Q: The target is a putative Fis-like DNA-binding protein from bacteria: MESMQTMDIKTSPEQVDHVQKQPLHESVQDAMERYFSQLGDTPATDLYDMVLAEVEVPMLKTVLREARYNQSKAAIMLGLSRGTLRKKLKMYGLDLWLKGQRD

The starting binder is a nanobody, numbered sequentially along its chain: EVQLVESGGGVVQPGGSLRLSCAASGFAISNTIMYWYRQAAGIERELIASIYTDGETNYADSVKGRFTISRDNSENTMYLQMNSLRAEDTGLYYCVKLNPVGADDEDGPYVWGQGTLVTVSS

A: Every structure and binding outcome discussed here is a computational prediction, not a measurement.

Q: Would changing the binder's Asn99 to Gly hurt how it sticks to the target?

A: No, it is predicted to help, and this variant becomes the reference, the best design so far and the basis for further replacements. Either residue at this CDR3 position only grazes target Asp49. Elsewhere, binder Asn58 gains contact with target Leu96 and binder Tyr110 gains a hydrogen bond to the backbone of target Met91, while binder Tyr52 leaves target Val57. Glycine's flexibility may let the loop settle more comfortably.

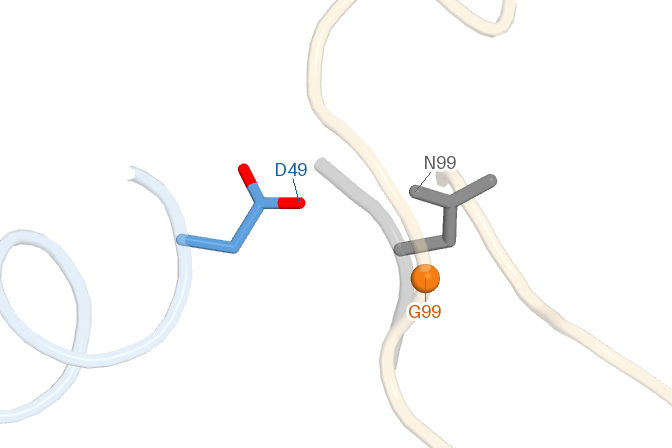
Asn99 to Gly near target Asp49, with the old side chain in gray, the new residue in orange and the target in blue. These views use one predicted model apiece and draw its polar contacts as dashes; a bond that most other predictions lack is treated as absent in the text.

Q: Explain what Tyr35 to Val does to binding.

A: It severely impairs predicted binding. In CDR1, Tyr35 hydrogen-bonds to the backbone of target Met91, and with valine the binder has no reliable placement. A short side chain without a hydroxyl presumably cannot replace that anchor.

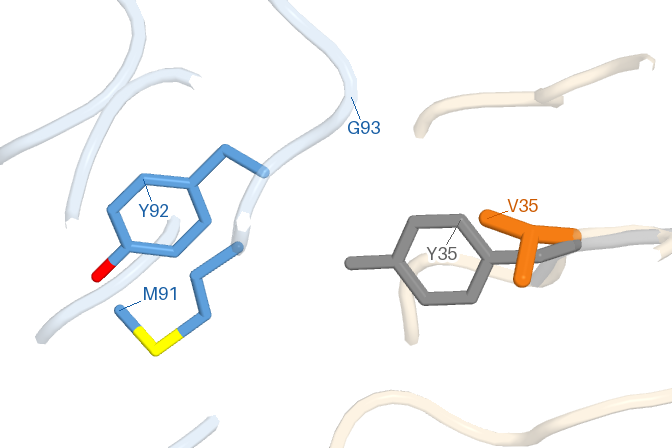
Tyr35 to Val, laid onto the earlier design's pose, with target Met91, Tyr92 and Gly93.

Q: What happens to affinity when Asp104 to Ile is introduced?

A: Predicted affinity falls. Asp104 in CDR3 only brushes target Lys87, yet isoleucine leaves the binding pose uncertain. So light a contact hardly explains the result, though a negative charge may suit the lysine's surroundings better than a hydrophobic group.

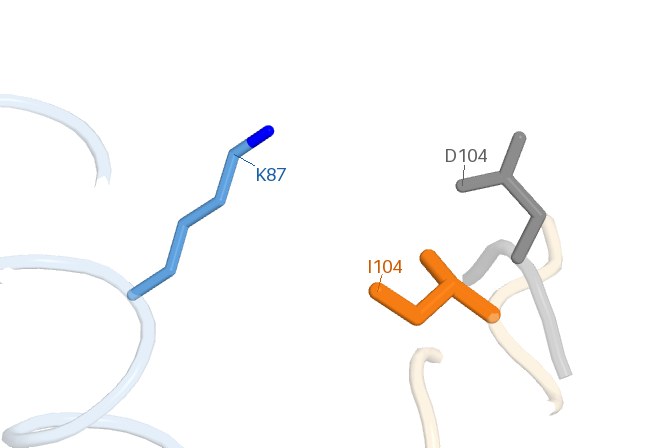
Asp104 to Ile beside target Lys87.

Q: Would Val101 to Ser, together with Tyr110 to Asp, hurt binding?

A: Yes, the pair is predicted to hurt badly. In the reference's CDR3, Val101 rests against target Asp49 and hydrogen-bonds to it through its own backbone, while Tyr110 lies against target Met91 and bonds to that residue's backbone. The variant has no dependable pose. Lost packing is a plausible cause, but the blame cannot be divided between the replacements.

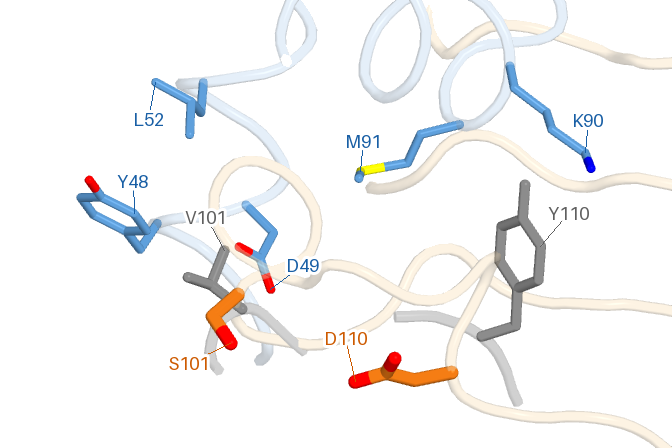
Val101 to Ser and Tyr110 to Asp with target Tyr48, Asp49, Leu52, Lys90 and Met91.

Q: Explain what Pro109 to Asn does to binding.

A: It enhances modelled binding and is carried into the new reference. Both residues at this CDR3 position sit against target Met91. The gains lie elsewhere: binder Glu106 forms a salt bridge with target Lys90, and binder Tyr52 returns to target Val57. Releasing proline's backbone constraint may allow that adjustment.

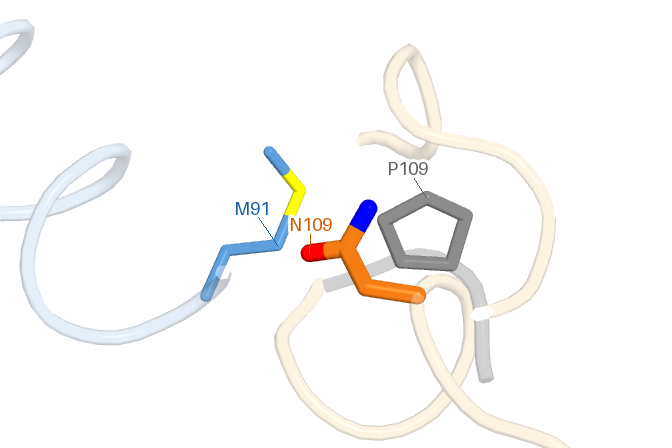
Pro109 to Asn beside target Met91.

Q: What happens to affinity with Leu98 to Thr?

A: Computed affinity falls sharply. Leu98 in CDR3 nestles against target Met91 and Tyr92, whereas the threonine variant cannot be placed with confidence. Threonine is probably too short and polar for this hydrophobic patch.

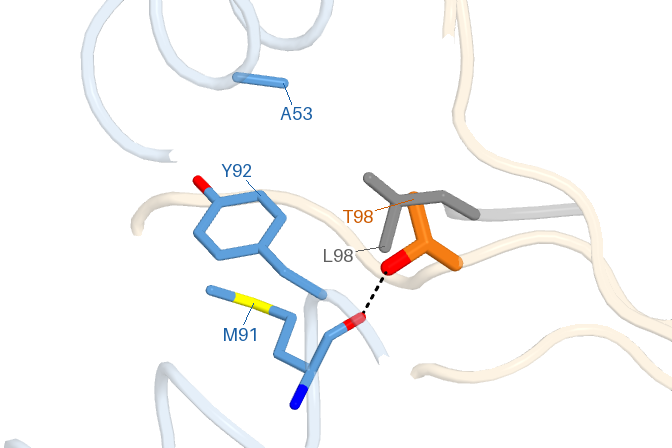
Leu98 to Thr with target Ala53, Met91 and Tyr92.

Q: Would Ser50 to Gly weaken the binder's hold?

A: Yes, it is predicted to. Ser50 in CDR2 lightly touches target Gly93, and glycine keeps no lasting contact. Binder Tyr35 and Tyr52 gain interactions with target Tyr92, as does binder Ala103 with target Lys87, so the contacts do not readily explain the decline.

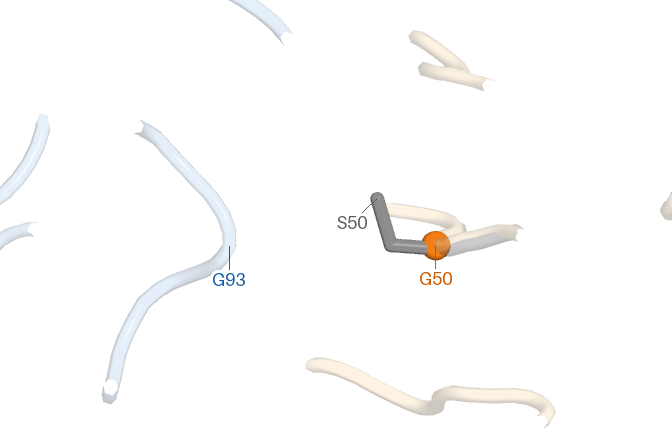
Ser50 to Gly beside target Gly93.

Q: Explain what Val101 to Ala does to binding.

A: It impairs predicted binding. Valine at this CDR3 position lies against target Asp49, Leu52 and Met91, with its backbone hydrogen-bonded to Asp49. Alanine holds none of these contacts, and the salt bridge from binder Glu106 to target Lys90 also disappears. Valine's extra bulk seems to help seat the loop.

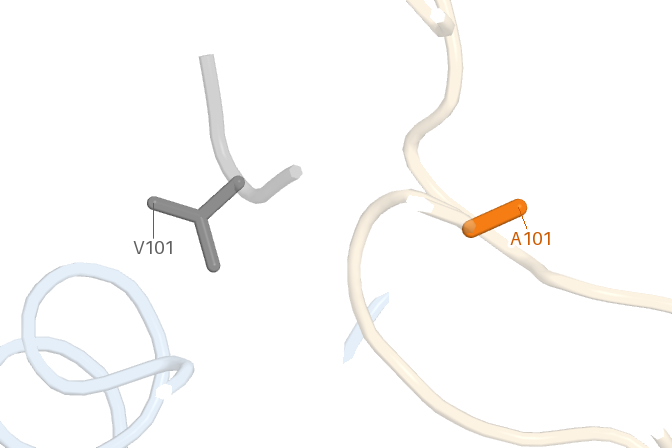
Val101 to Ala, with the old binder laid onto the new pose and no target residue close enough to draw.

Q: What happens to affinity when Ile33 to Pro is introduced?

A: It is expected to drop steeply. Ile33 in CDR1 leans on target Tyr92, and no convincing complex emerges with proline. Proline restricts the backbone and lacks an amide hydrogen, so it may distort the region as well as remove that packing.

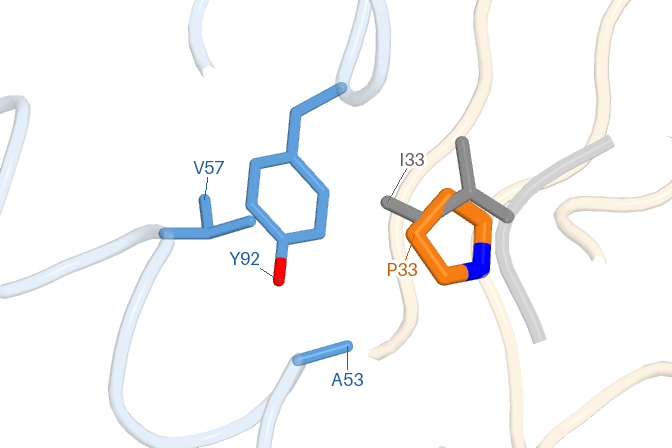
Ile33 to Pro with target Ala53, Val57 and Tyr92.

Q: Would Pro100 to Ser hurt binding?

A: No, the prediction is that it helps, and this variant becomes the reference. Proline at this CDR3 position skims target Asp49, and serine skims both Asp49 and Met91. Binder Val101 gains packing against target Tyr92, while binder Tyr52 loses target Val57. The benefit may come from a less rigid loop positioning the neighboring valine better.

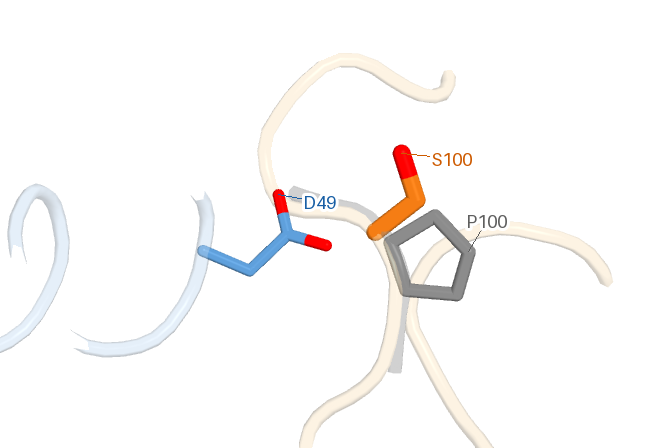
Pro100 to Ser near target Asp49.

Q: Explain what Asn109 to Arg does to binding.

A: It impairs modelled binding, so asparagine stays. Arginine still meets target Met91, but other CDR3 contacts shift: binder Val101 loses its hold on target Asp49 and Leu52. Binder Ser100 takes up hydrogen bonding to that aspartate and binder Asn58 reaches target Leu96, apparently without making up the loss.

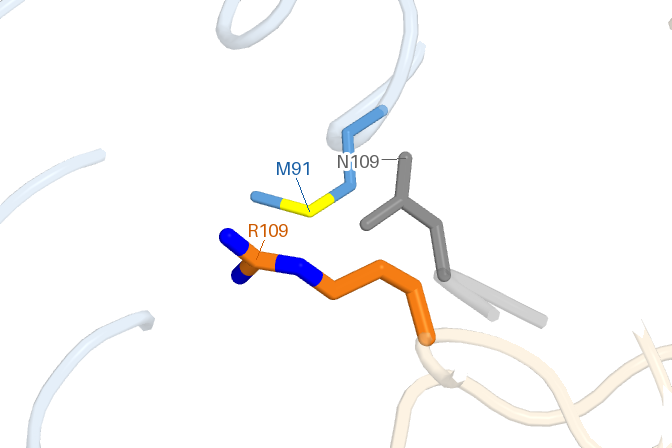
Asn109 to Arg beside target Met91.

Q: What happens to affinity with Leu98 to Gln?

A: Predicted affinity falls a long way. Leucine's fit against target Met91 and Tyr92 gives way to an unresolved pose. Glutamine is longer than threonine and also fares very poorly, which suggests that this CDR3 position needs hydrophobic character and not just reach.

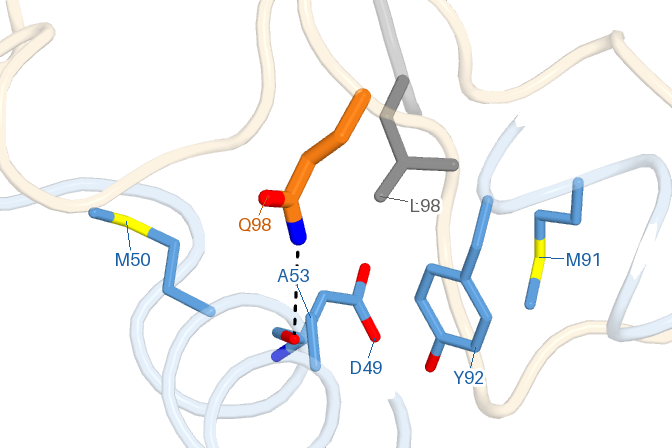
Leu98 to Gln with target Asp49, Met50, Ala53, Met91 and Tyr92.

Q: Would Glu56 to Trp, along with Gly102 to Thr, hurt how the binder sticks?

A: No, they are predicted to help, and both enter the reference. In CDR2, Glu56 forms a salt bridge with target Lys61, whereas tryptophan spreads across target Lys61, Leu94 and Trp97. In CDR3, Thr102 just reaches target Tyr48, where glycine has no stable contact. Binder Asn58 also gains contact with target Leu96. Broader hydrophobic packing could outweigh the lost salt bridge, but no variant separates the effects of these replacements.

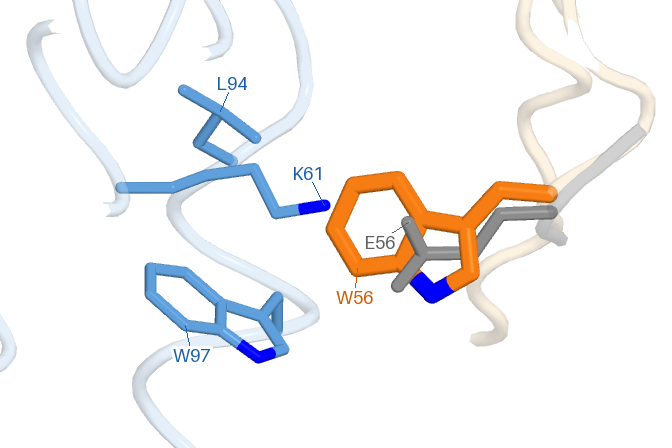
Glu56 to Trp with target Lys61, Leu94 and Trp97.

Q: Explain what Thr53 to Ser does to binding.

A: It leaves predicted binding about the same, and the reference keeps threonine. Serine preserves this CDR2 position's hydrogen bond to target Glu54 but gives up the packing against it. The hydroxyl therefore seems to matter more than the methyl group.

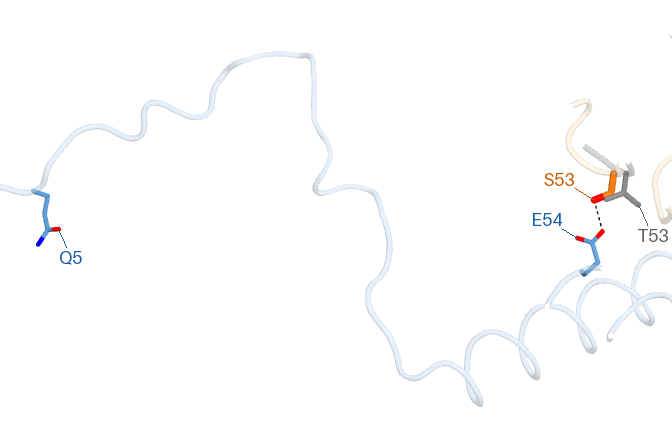
Thr53 to Ser with target Gln5 and Glu54.

Q: What happens to affinity when Gly26 to Phe is introduced?

A: Computed affinity holds roughly steady, so glycine stays. Either residue at this CDR1 position makes only glancing contact with target Thr45. The ring probably sits too far out on the rim to add useful packing.

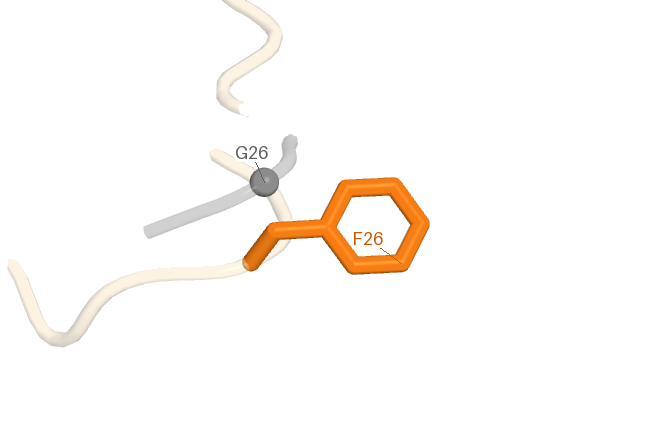
Gly26 to Phe, with no target residue close enough to draw.

Q: Would Tyr52 to Phe, combined with Trp56 to Val, hurt binding?

A: Yes, this CDR2 pair is predicted to hurt. Phenylalanine keeps tyrosine's contacts with target Val57 and Leu94 but, lacking the hydroxyl, loses the hydrogen bonds to the backbone of target Tyr92 and Gly93. Valine gives up tryptophan's contacts with target Lys61, Leu94 and Trp97. Either loss could be responsible, and a new salt bridge from binder Asp104 to target Lys87 does not appear to compensate.

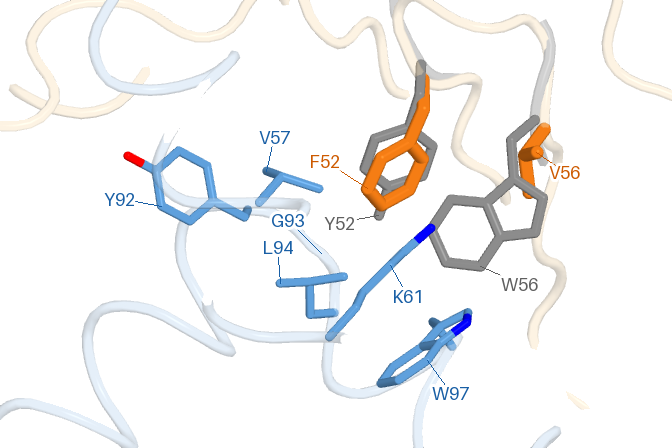
Tyr52 to Phe and Trp56 to Val with target Val57, Lys61, Tyr92, Gly93, Leu94 and Trp97.

Q: Explain what Ala28 to Arg does to binding.

A: Modelled binding is essentially unchanged, and the reference stands. Ala28 in CDR1 touches target Met1, while arginine finds no consistent partner. That contact with the very end of the target chain probably contributes little.

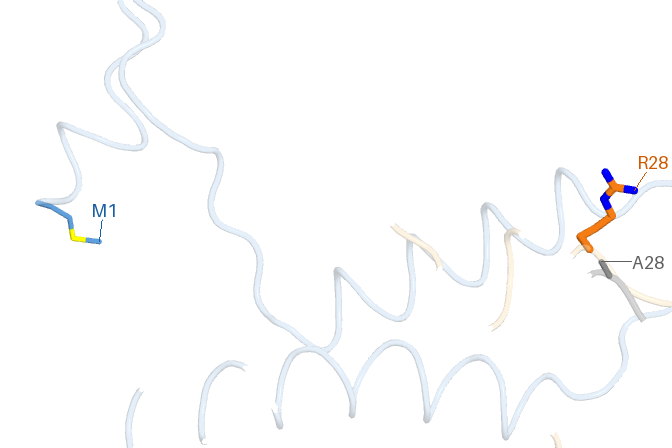
Ala28 to Arg near target Met1.

Q: What happens to affinity with Tyr110 to Trp?

A: It is predicted to fall. Tryptophan still lies against target Met91 but lacks tyrosine's hydrogen bonds to the backbone of target Lys90 and Met91. Elsewhere in CDR3, Glu106 loses its salt bridge to target Lys90, and Asn109 parts from target Met91. A larger ring seems a poor substitute for a well-placed hydroxyl.

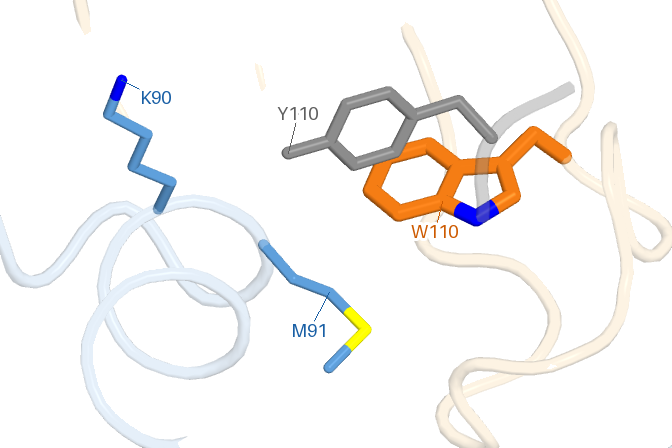
Tyr110 to Trp with target Lys90 and Met91.

Q: Would Asn58 to Trp, together with Val101 to Tyr, hurt binding?

A: Yes, the predicted damage is large. In the reference, Asn58 in CDR2 rests on target Leu96 and Trp97, while Val101 in CDR3 fits among target Asp49, Leu52, Met91 and Tyr92. With both enlarged, the binder has no trustworthy placement. Crowding is a reasonable guess, though it could arise at either position.

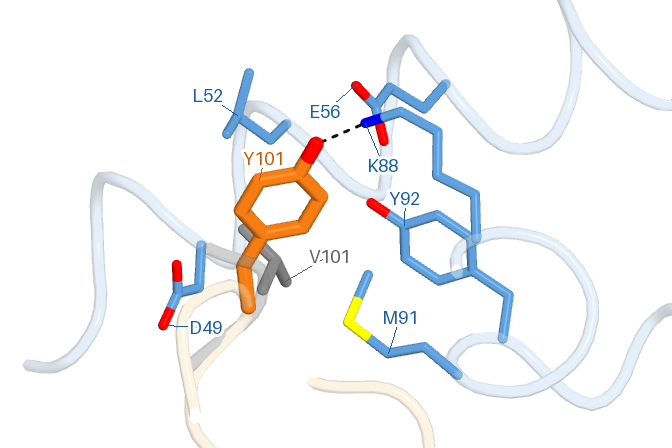
Val101 to Tyr with the target's Asp49, Leu52, Glu56, Lys88, Met91 and Tyr92.

Q: Which design comes out best overall?

A: It is the one carrying Glu56 to Trp, Asn99 to Gly, Pro100 to Ser, Gly102 to Thr and Pro109 to Asn. It is predicted to bind far better than the starting nanobody, with a confidently modelled interface.

Its sequence is: EVQLVESGGGVVQPGGSLRLSCAASGFAISNTIMYWYRQAAGIERELIASIYTDGWTNYADSVKGRFTISRDNSENTMYLQMNSLRAEDTGLYYCVKLGSVTADDEDGNYVWGQGTLVTVSS

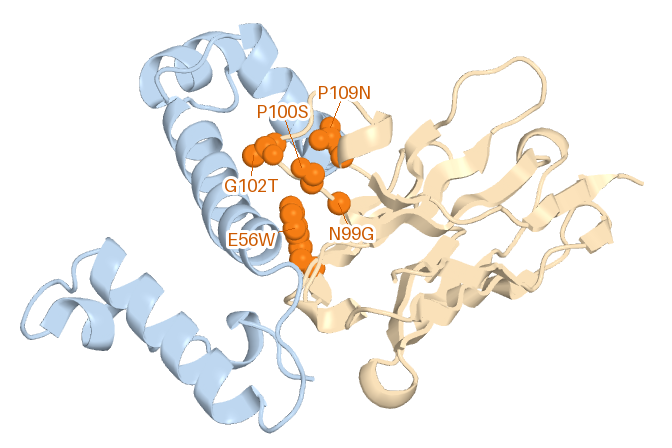
The whole final complex, with the target in pale blue, the binder in pale orange and the side chains that differ from the start as orange spheres.

Q: What does this target want from a binder?

A: The predictions favor a binder built around the target's stretch from Lys90 to Trp97. Target Met91 and Tyr92 form the hydrophobic center, best met by aliphatic side chains at binder Ile33, Leu98 and Val101, with the valine's backbone also bonding to target Asp49. Around them, binder Tyr35, Tyr52 and Tyr110 combine ring packing with hydrogen bonds to the target's backbone, although the role of Tyr52 is never isolated.

Farther out, the favored design has a broad aromatic residue at binder position 56 against target Lys61, Leu94 and Trp97, and binder Asn58 against target Leu96 and Trp97. It places a small hydroxyl side chain at binder position 53 for target Glu54, and binder Glu106 opposite target Lys90. In CDR3, the predictions prefer glycine at 99 and small polar residues over proline at 100 and 109, probably because they let neighboring residues fit.

They argue against polar residues at binder position 98, proline at 33, glycine at 50, isoleucine at 104, arginine at 109 and tryptophan at 110, and against shrinking binder Tyr35 or Val101 or enlarging positions 58 and 101 together. Extra bulk at binder positions 26 and 28, on the rim, brings no predicted benefit.